The target was a helix-turn-helix transcriptional regulator from Eubacteriales, possibly represented here by a single domain. The starting site spanned the largely hydrophobic faces of its C-terminal helices and part of its N-terminal region, and the binder was a 78-residue, three-helix miniprotein. All structures and binding outcomes came from computer models, and none was measured.

Target sequence: MALKDRIKEERVKLNLNQVELAKIFNVTKQTVSNWESGNRIPDTLMLTKLADFFNISVDSLLGRPSLDRKDSNDKFIDELDSPDDIKELIKVFMSLDEESKEKMLKIAQVFIDEEKQNK

Starting binder sequence: DNSPMSPEDEREAREAKRLYLLVADSIEEGDEAGTRRNARIFFSYSRMAFRLSTNENFRSLLLAMMVLIYEKAEAAAQ

A model of the two together, with the target as the first chain:
């Protein structure tokens, strides 16, 4: 499968329309449309971002199906609330001392609530 | 050590926040399908941004937001 088809396939798997994907990557809807029609090829950095976002290898995104396992038979793709590498990161966070954890969570909560301050 | 976030880091932090709020709203509404969809998108984005950045303040912010969503989902599930 060509890169254009792989991008569309992965976007649809996440139930995203082109406008939503464009917002996530800070590009125009037309840019996403051009990627999926084959009129433009994402640059190397964008390919890396797309592959990481879709949680696949760059080779898989580029349409190298012989390198990928049969992905249509993987019943565990949608099983977890978070992927295994995110669970590992959360374990690292939970291993920090209580003061560090409280500080980080407080900073994040302030950031989440910031709209109240600015509007 | 505590370098300010770059403009790209700040944009990505605001996008992660937007996605965070979508998950939180879905949980409060009891929208199980929406929560699953929105959480998948939020974690996919946050993992991507975390892996690509070298800014420790930004990485810590992303990690903390992921933990907050995990805790909120746990609380809703009992």
């Amino acid at each position: 499968m060509a890169l254009k088809d792989r991008i569309k396939e992965e976007r649809v798997k996440l139930n995203l329309n082109q406008v939503e994907l464009a917002k996530i990557f800070n590009v125009t809807k037309q840019t996403v449309s051009n990627w999926e029609s084959g009129n433009r090829i994402p640059d190397t950095l964008m390919l890396t971002k797309l592959a990481d976002f879709f949680n696949i290898s760059v080779d898989s995104l580029l349409g190298r199906p012989s390198l990928d396992r049969k992905d249509s038979n993987d019943k565990f793709i949608d099983e977890l609330d978070s992927p295994d590498d995110i669970k590992e990161l959360i374990k690292v966070f939970m291993s920090l001392d209580e003061e560090s954890k409280e500080k980080m969570l407080k900073i994040a909560q302030v950031f989440i609530d910031e709209e109240k301050q600015n509007k | 050590d505590n370098s300010p976030m770059s403009p790209e880091d700040e944009r990505e932090a605001r996008e992660a926040k937007r996605l965070y709020l979508l998950v939180a709203d879905s949980i409060e509404e009891g929208d199980e399908a929406g929560t699953r969809r929105n959480a998948r998108i939020f974690f996919s984005y946050s993992r991507m941004a975390f892996r690509l950045s070298t800014n420790e303040n930004f990485r810590s912010l992303l990690l903390a937001m992921m933990v907050l969503i995990y805790e909120k989902a746990e609380a809703a599930a009992q």

The first variant combined R11A, E15A and M66L and was predicted to bind more weakly than the start. In binder helix 1, Arg11 had rested against target Asn26 and Glu15 against target Ile24, and neither alanine kept a steady contact. Leu66 in helix 3 still met target Ile86, as methionine had. The shortened helix 1 side chains were therefore the likelier cause, although the swaps were not separated.

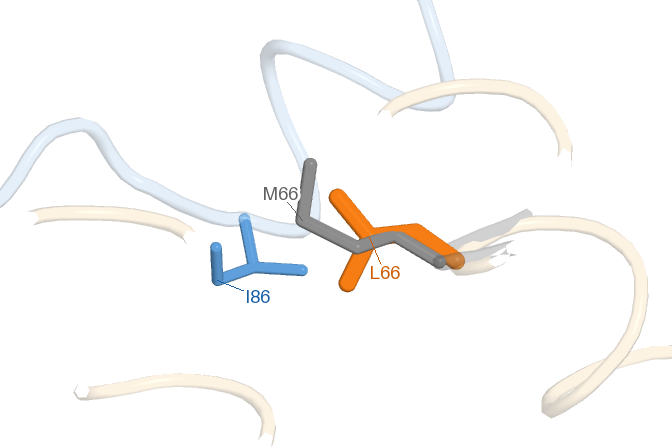
M66L is shown beside target Ile86, with the old side chain gray, the new one orange and the target blue. In every panel, a dashed line is a polar contact in that particular model; the text counts only contacts that most of the models share.

With A13P and F50V, predicted binding was weaker than for the start. Pro13 still touched target Phe111, but proline lacks the backbone NH that a helix needs and may have strained helix 1. In helix 2, the smaller Val50 no longer reached target Leu89, which the phenylalanine ring had covered.

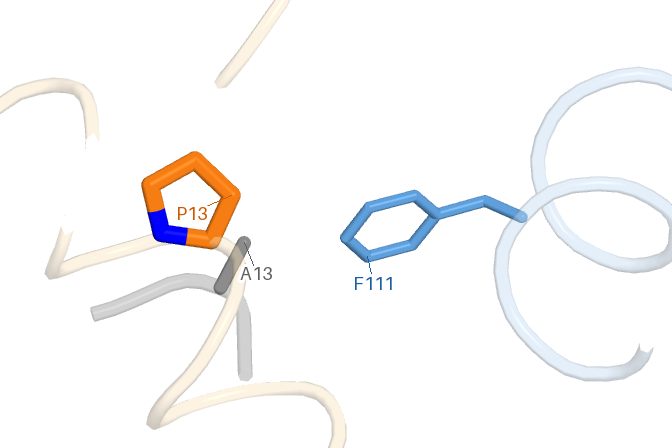
A13P is shown with target Phe111.

K17R alone left predicted binding essentially unchanged. Like lysine, this helix 1 arginine hydrogen-bonded to the backbone of target Phe111 and lay against Phe111, Ile112 and Glu115. It added salt bridges to target Glu114 and Glu115, perhaps worth little because exposed charges are already well solvated.

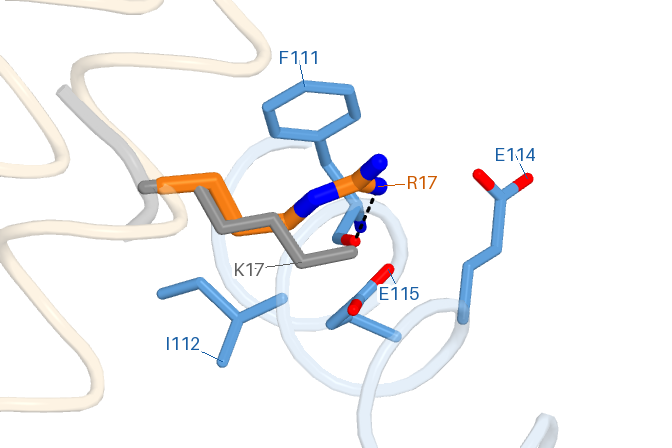
K17R is shown with target Phe111, Ile112, Glu114 and Glu115.

Pairing K17R with E71F gave a variant predicted to bind more tightly than the start. Arg17 behaved as before. In helix 3, Glu71 had had no stable partner, whereas Phe71 settled against target Met94, and binder Leu63 and Met66 gained contacts with target Met104 and Leu89, respectively. Since K17R alone had been neutral, the gain probably depended on the aromatic ring extending the hydrophobic interface. This variant became the running best.

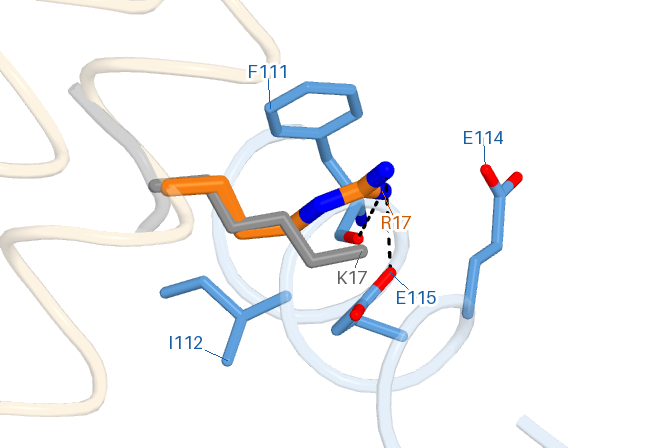
K17R is shown in this variant with target Phe111, Ile112, Glu114 and Glu115.

L21N made no appreciable difference to predicted binding and was not kept. In helix 1, Leu21 had leaned on target Glu115 and Lys116, while asparagine hydrogen-bonded to Glu115. At this polar edge, the two kinds of contact appeared interchangeable.

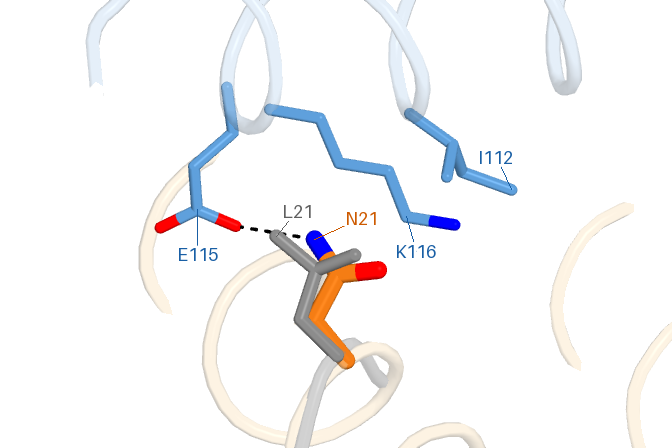
L21N is shown with target Ile112, Glu115 and Lys116.

A variant carrying R17N and I41W was less likely to bind than the running best, by the model. The short, neutral Asn17 kept its packing but lost the backbone hydrogen bond and salt bridges. In helix 2, Trp41 retained isoleucine's contact with target Leu16, touched Asn15 and Glu20, and hydrogen-bonded to the Leu14 backbone. Binder Arg37 lost its polar bonds to target Asn15 and Glu20, possibly displaced by the bulky ring.

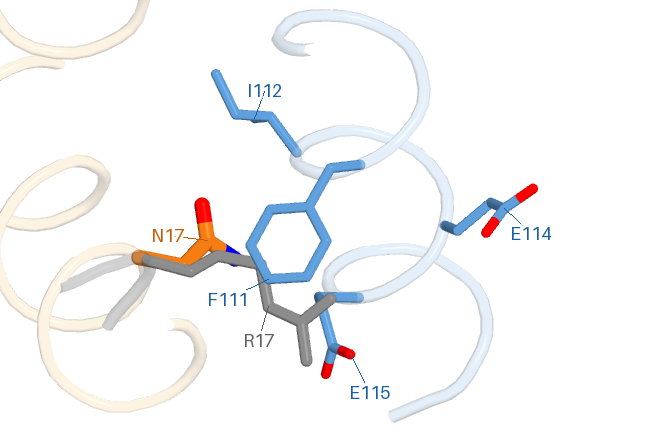
R17N is shown with target Phe111, Ile112, Glu114 and Glu115.

Y20Q with R37K made predicted binding far weaker. Tyr20 in helix 1 had covered target Ile112, and Arg37 in helix 2 had bonded to the target's Asn15 backbone and Glu20 side chain. The variant could not be placed reliably on the target, so its contacts were unknown. Losing either the aromatic surface or arginine's broad hydrogen-bonding group could have mattered.

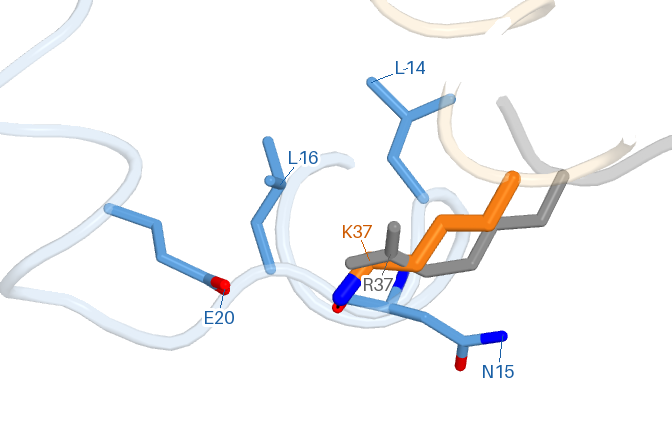
R37K is shown with target Leu14, Asn15, Leu16 and Glu20.

The combination of R17M and F43Y was much less likely to bind, by the model. Again, no trustworthy arrangement of the complex emerged. Methionine could not have supplied the salt bridges of Arg17, and tyrosine added a hydroxyl to a helix 2 ring that had sat against hydrophobic target Ile86.

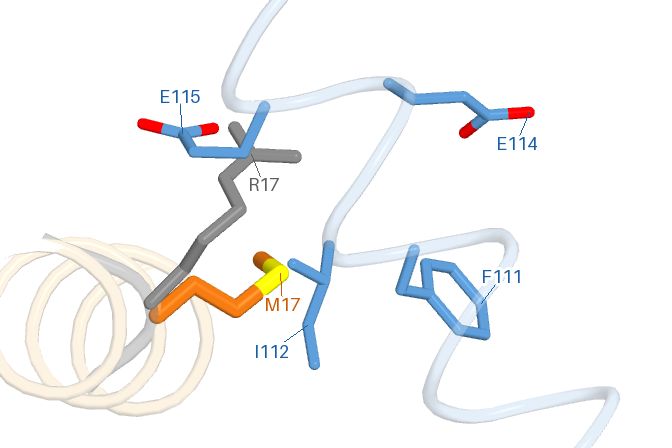
R17M is shown with target Phe111, Ile112, Glu114 and Glu115.

Predicted binding was stronger with A73L and E74R, and both were carried forward. Neither helix 3 position touched the target consistently before or after, so direct contacts did not explain the gain. Leucine added hydrophobic surface near target Phe76 and Ile77, and the charge reversal may have suited the nearby acidic loop.

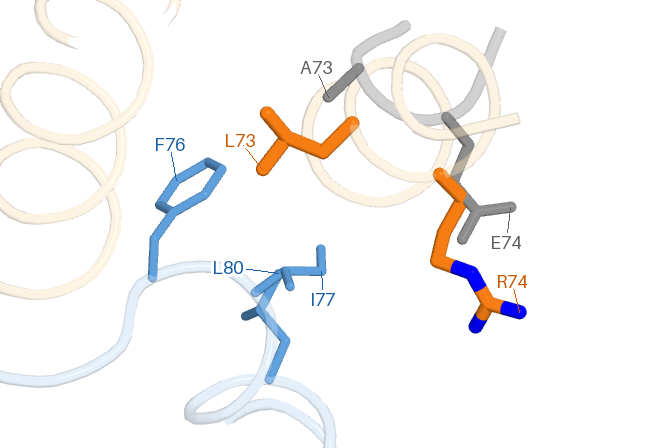
A73L and E74R are shown with target Phe76, Ile77 and Leu80.

On this new background, L21N again left predicted binding about the same. Packing against target Glu115 and Lys116 was once more traded for a hydrogen bond to Glu115, and the running best kept its leucine.

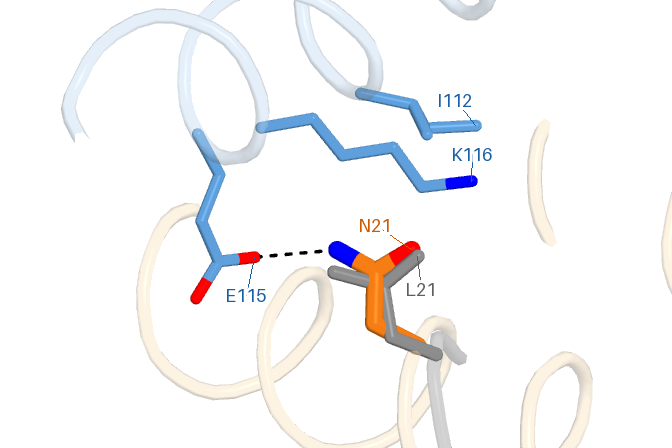
L21N is shown on the updated binder with target Ile112, Glu115 and Lys116.

Together, I41V, S44R and A64G were predicted to tighten binding, and all three entered the running best. Val41 preserved the contact with target Leu16. In helix 2, Ser44 had touched only target Phe53, whereas the longer arginine also reached Leu14 and hydrogen-bonded to the Phe54 backbone. Gly64 only grazed target Met104 and Leu105, against which alanine had packed, but its helix 3 neighbor Leu68 gained target Ala108. Greater reach at position 44 or a closer approach of helix 3 could have helped.

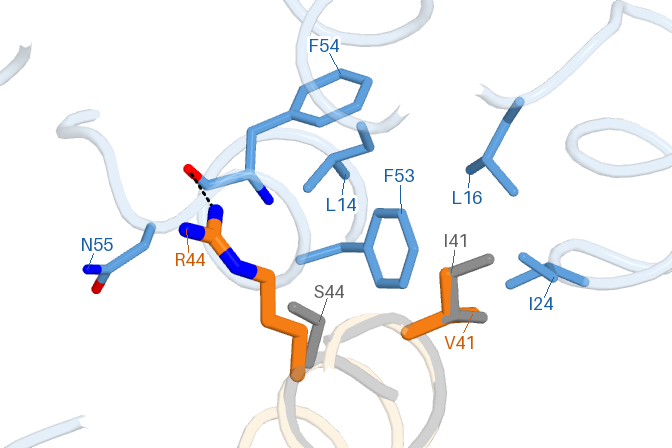
S44R and I41V are shown with target Leu14, Leu16, Phe53 and Phe54.

A39N, L61T and L63N together weakened predicted binding. Asn39 in helix 2 merely brushed target Phe76 and Leu80, where alanine had made no lasting contact. In helix 3, Thr61 kept target Phe111 but lost Ile107 and Ala108. Asn63 stayed against target Leu89 and Met104, probably a poor setting for an amide that must shed water to be buried.

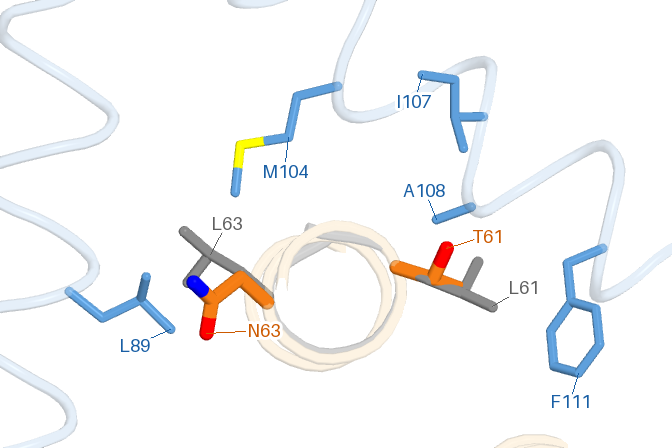
L61T and L63N are shown with target Leu89, Met104, Ile107, Ala108 and Phe111.

The variant with R17Y and Y45E was predicted to bind far more weakly. Tyr17 preserved arginine's packing but none of its polar bonds, and Glu45 in helix 2 lost tyrosine's contact with target Ile24. The binder also shifted, separating its Leu63 from target Leu89 and its Met65 from target Phe111, so the disruption extended beyond the swapped positions.

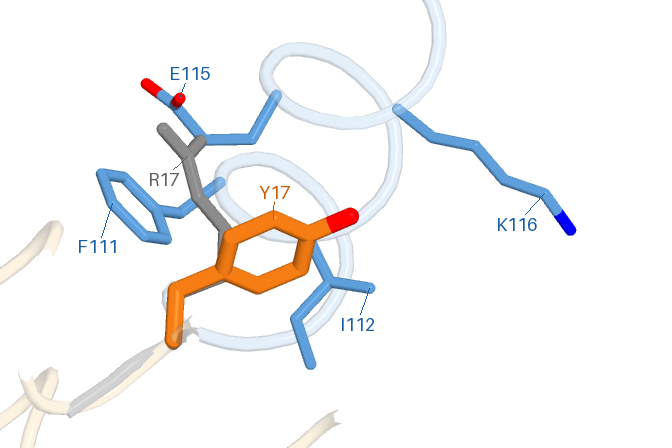
R17Y is shown with target Phe111, Ile112, Glu115 and Lys116, with the old binder laid onto the new pose.

Predicted binding was also far weaker with R17K and R44L. Lys17 hydrogen-bonded to the target backbone at Phe111 and Ile112 but lacked the salt bridges. Leu44 still met target Leu14 and Phe53 but could not bond to the Phe54 backbone, and the binder moved. Lysine and arginine had earlier been equivalent at position 17, which made R44L the stronger suspect, although the background had since changed.

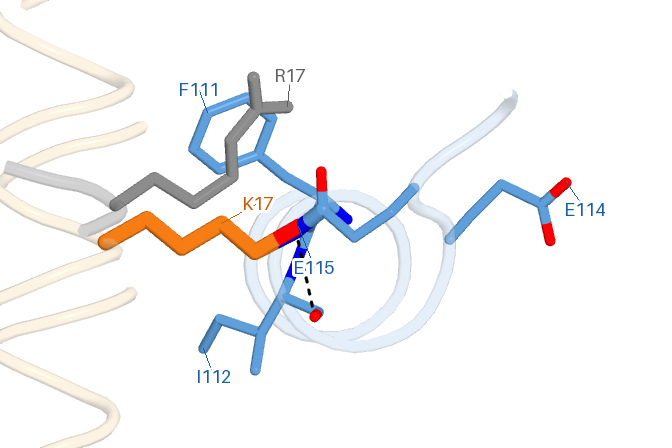
R17K is shown with target Phe111, Ile112, Glu114 and Glu115.

R18I with R40S left the binder much less likely to bind, by the model. Ile18 in helix 1 lost contact with target Lys23, which also removed a close approach of like charges. In helix 2, Arg40 had lain against target Leu14, whereas serine only skimmed Asp81. Removing two positive charges facing a target rich in acidic residues may have outweighed any relief of repulsion.

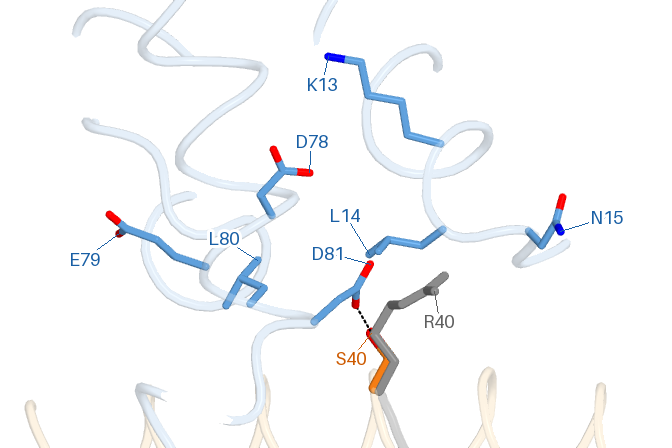
R40S is shown with target Leu14, Glu79, Leu80 and Asp81.

The single swap R47H was predicted to bind more tightly and was retained. This helix 2 arginine had hydrogen-bonded to target Asn55 and formed a salt bridge with Asp85. Histidine gave up both and packed against Asp85 and Ile86, while binder Arg74 gained a salt bridge to target Asp71 and contact with Asn73. The compact ring may have fitted this surface better, or allowed better contacts elsewhere.

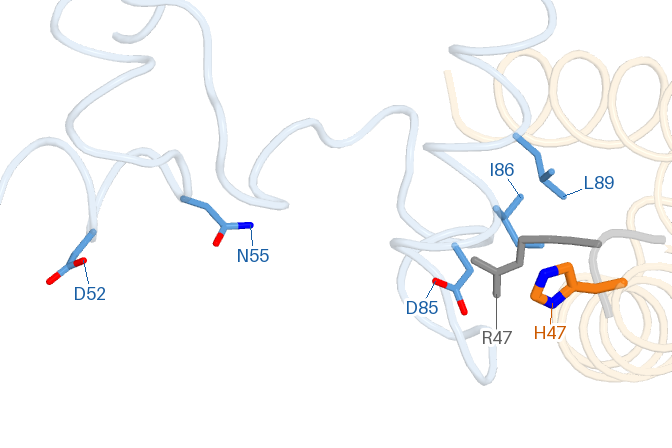
R47H is shown with target Asn55, Asp85 and Ile86.

With R36Y and L61V, predicted binding became much weaker. In helix 2, Tyr36 still met target Phe76 and Glu79 and removed a like-charge pairing with Lys75, but forfeited the salt bridge to Glu79. Val61, like threonine earlier, kept target Phe111 and lost Ile107 and Ala108, suggesting that short, β-branched side chains could not span this patch.

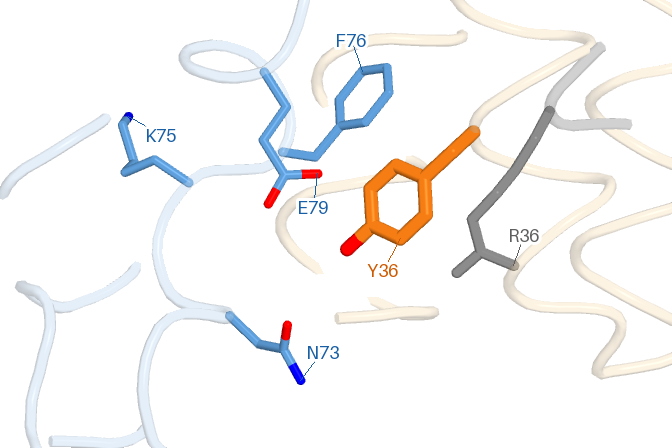
R36Y is shown with target Lys75, Phe76 and Glu79.

F43M and L68I produced a variant predicted to bind far more weakly. Met43 retained phenylalanine's partners, target Leu80 and Ile86, while Ile68 kept target Leu105 but lost Ala108. Binder Arg74 also lost target Asp71 and Asn73. Both swaps preserved hydrophobicity, so side-chain shape probably mattered.

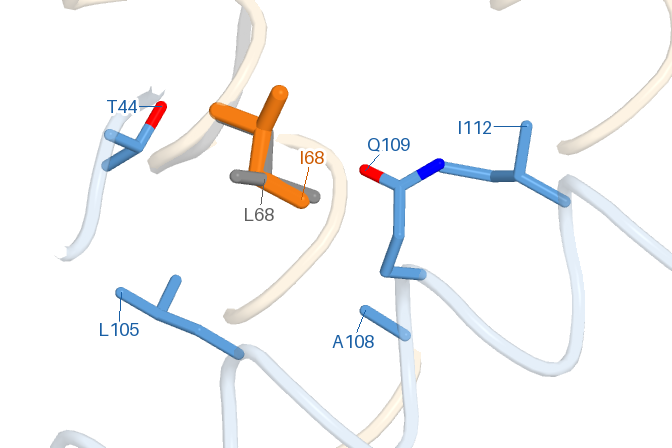
L68I is shown with target Leu105, Ala108 and Ile112, with the old binder laid onto the new pose.

The best design overall carried K17R, I41V, S44R, R47H, A64G, E71F, A73L and E74R. It was predicted to bind far more tightly than the start, with a confidently modelled interface.

Final binder sequence: DNSPMSPEDEREAREARRLYLLVADSIEEGDEAGTRRNARVFFRYSHMAFRLSTNENFRSLLLGMMVLIYFKLRAAAQ

Its contacts lay entirely between target Asp71 and Lys116. Binder Arg40 and Arg44 now engaged target Glu79 and Asp81, respectively, and binder Phe71 had no steady contact, so explanations drawn from earlier arrangements remained tentative.

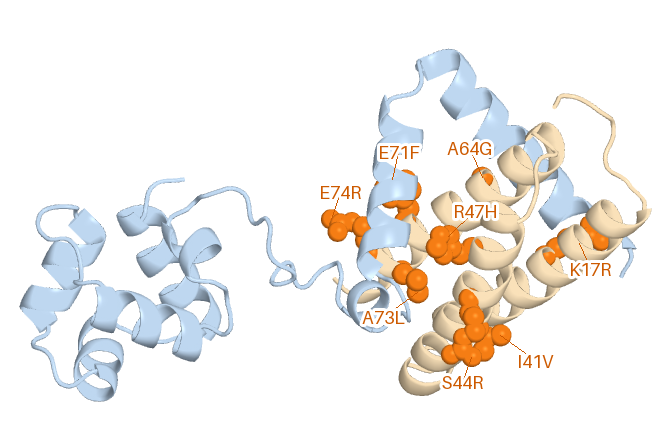
The final complex is shown with the target pale blue, the binder pale orange and side chains that differ from the start as orange spheres.

Overall, the predictions favored a hydrophobic center with well-matched shapes. Binder Leu61, Leu63, Met65, Val67 and Leu68 covered the target surface from Leu89 to Ile112, supported by aromatic rings at binder positions 20, 43, 50 and 70 and by Leu73 against target Phe76 and Ile77. At the acidic margins, they favored a long, basic side chain at binder position 17 beside target Glu114 and Glu115, and arginines at 36, 40, 44 and 74. Histidine was preferred to arginine at 47, while 21 accepted leucine or asparagine.

The predictions argued against polar or β-branched replacements for the central leucines, replacing the interface phenylalanines, placing proline in helix 1 and removing the flanking positive charges. Most of these swaps were tested in combination, so their individual costs remained uncertain.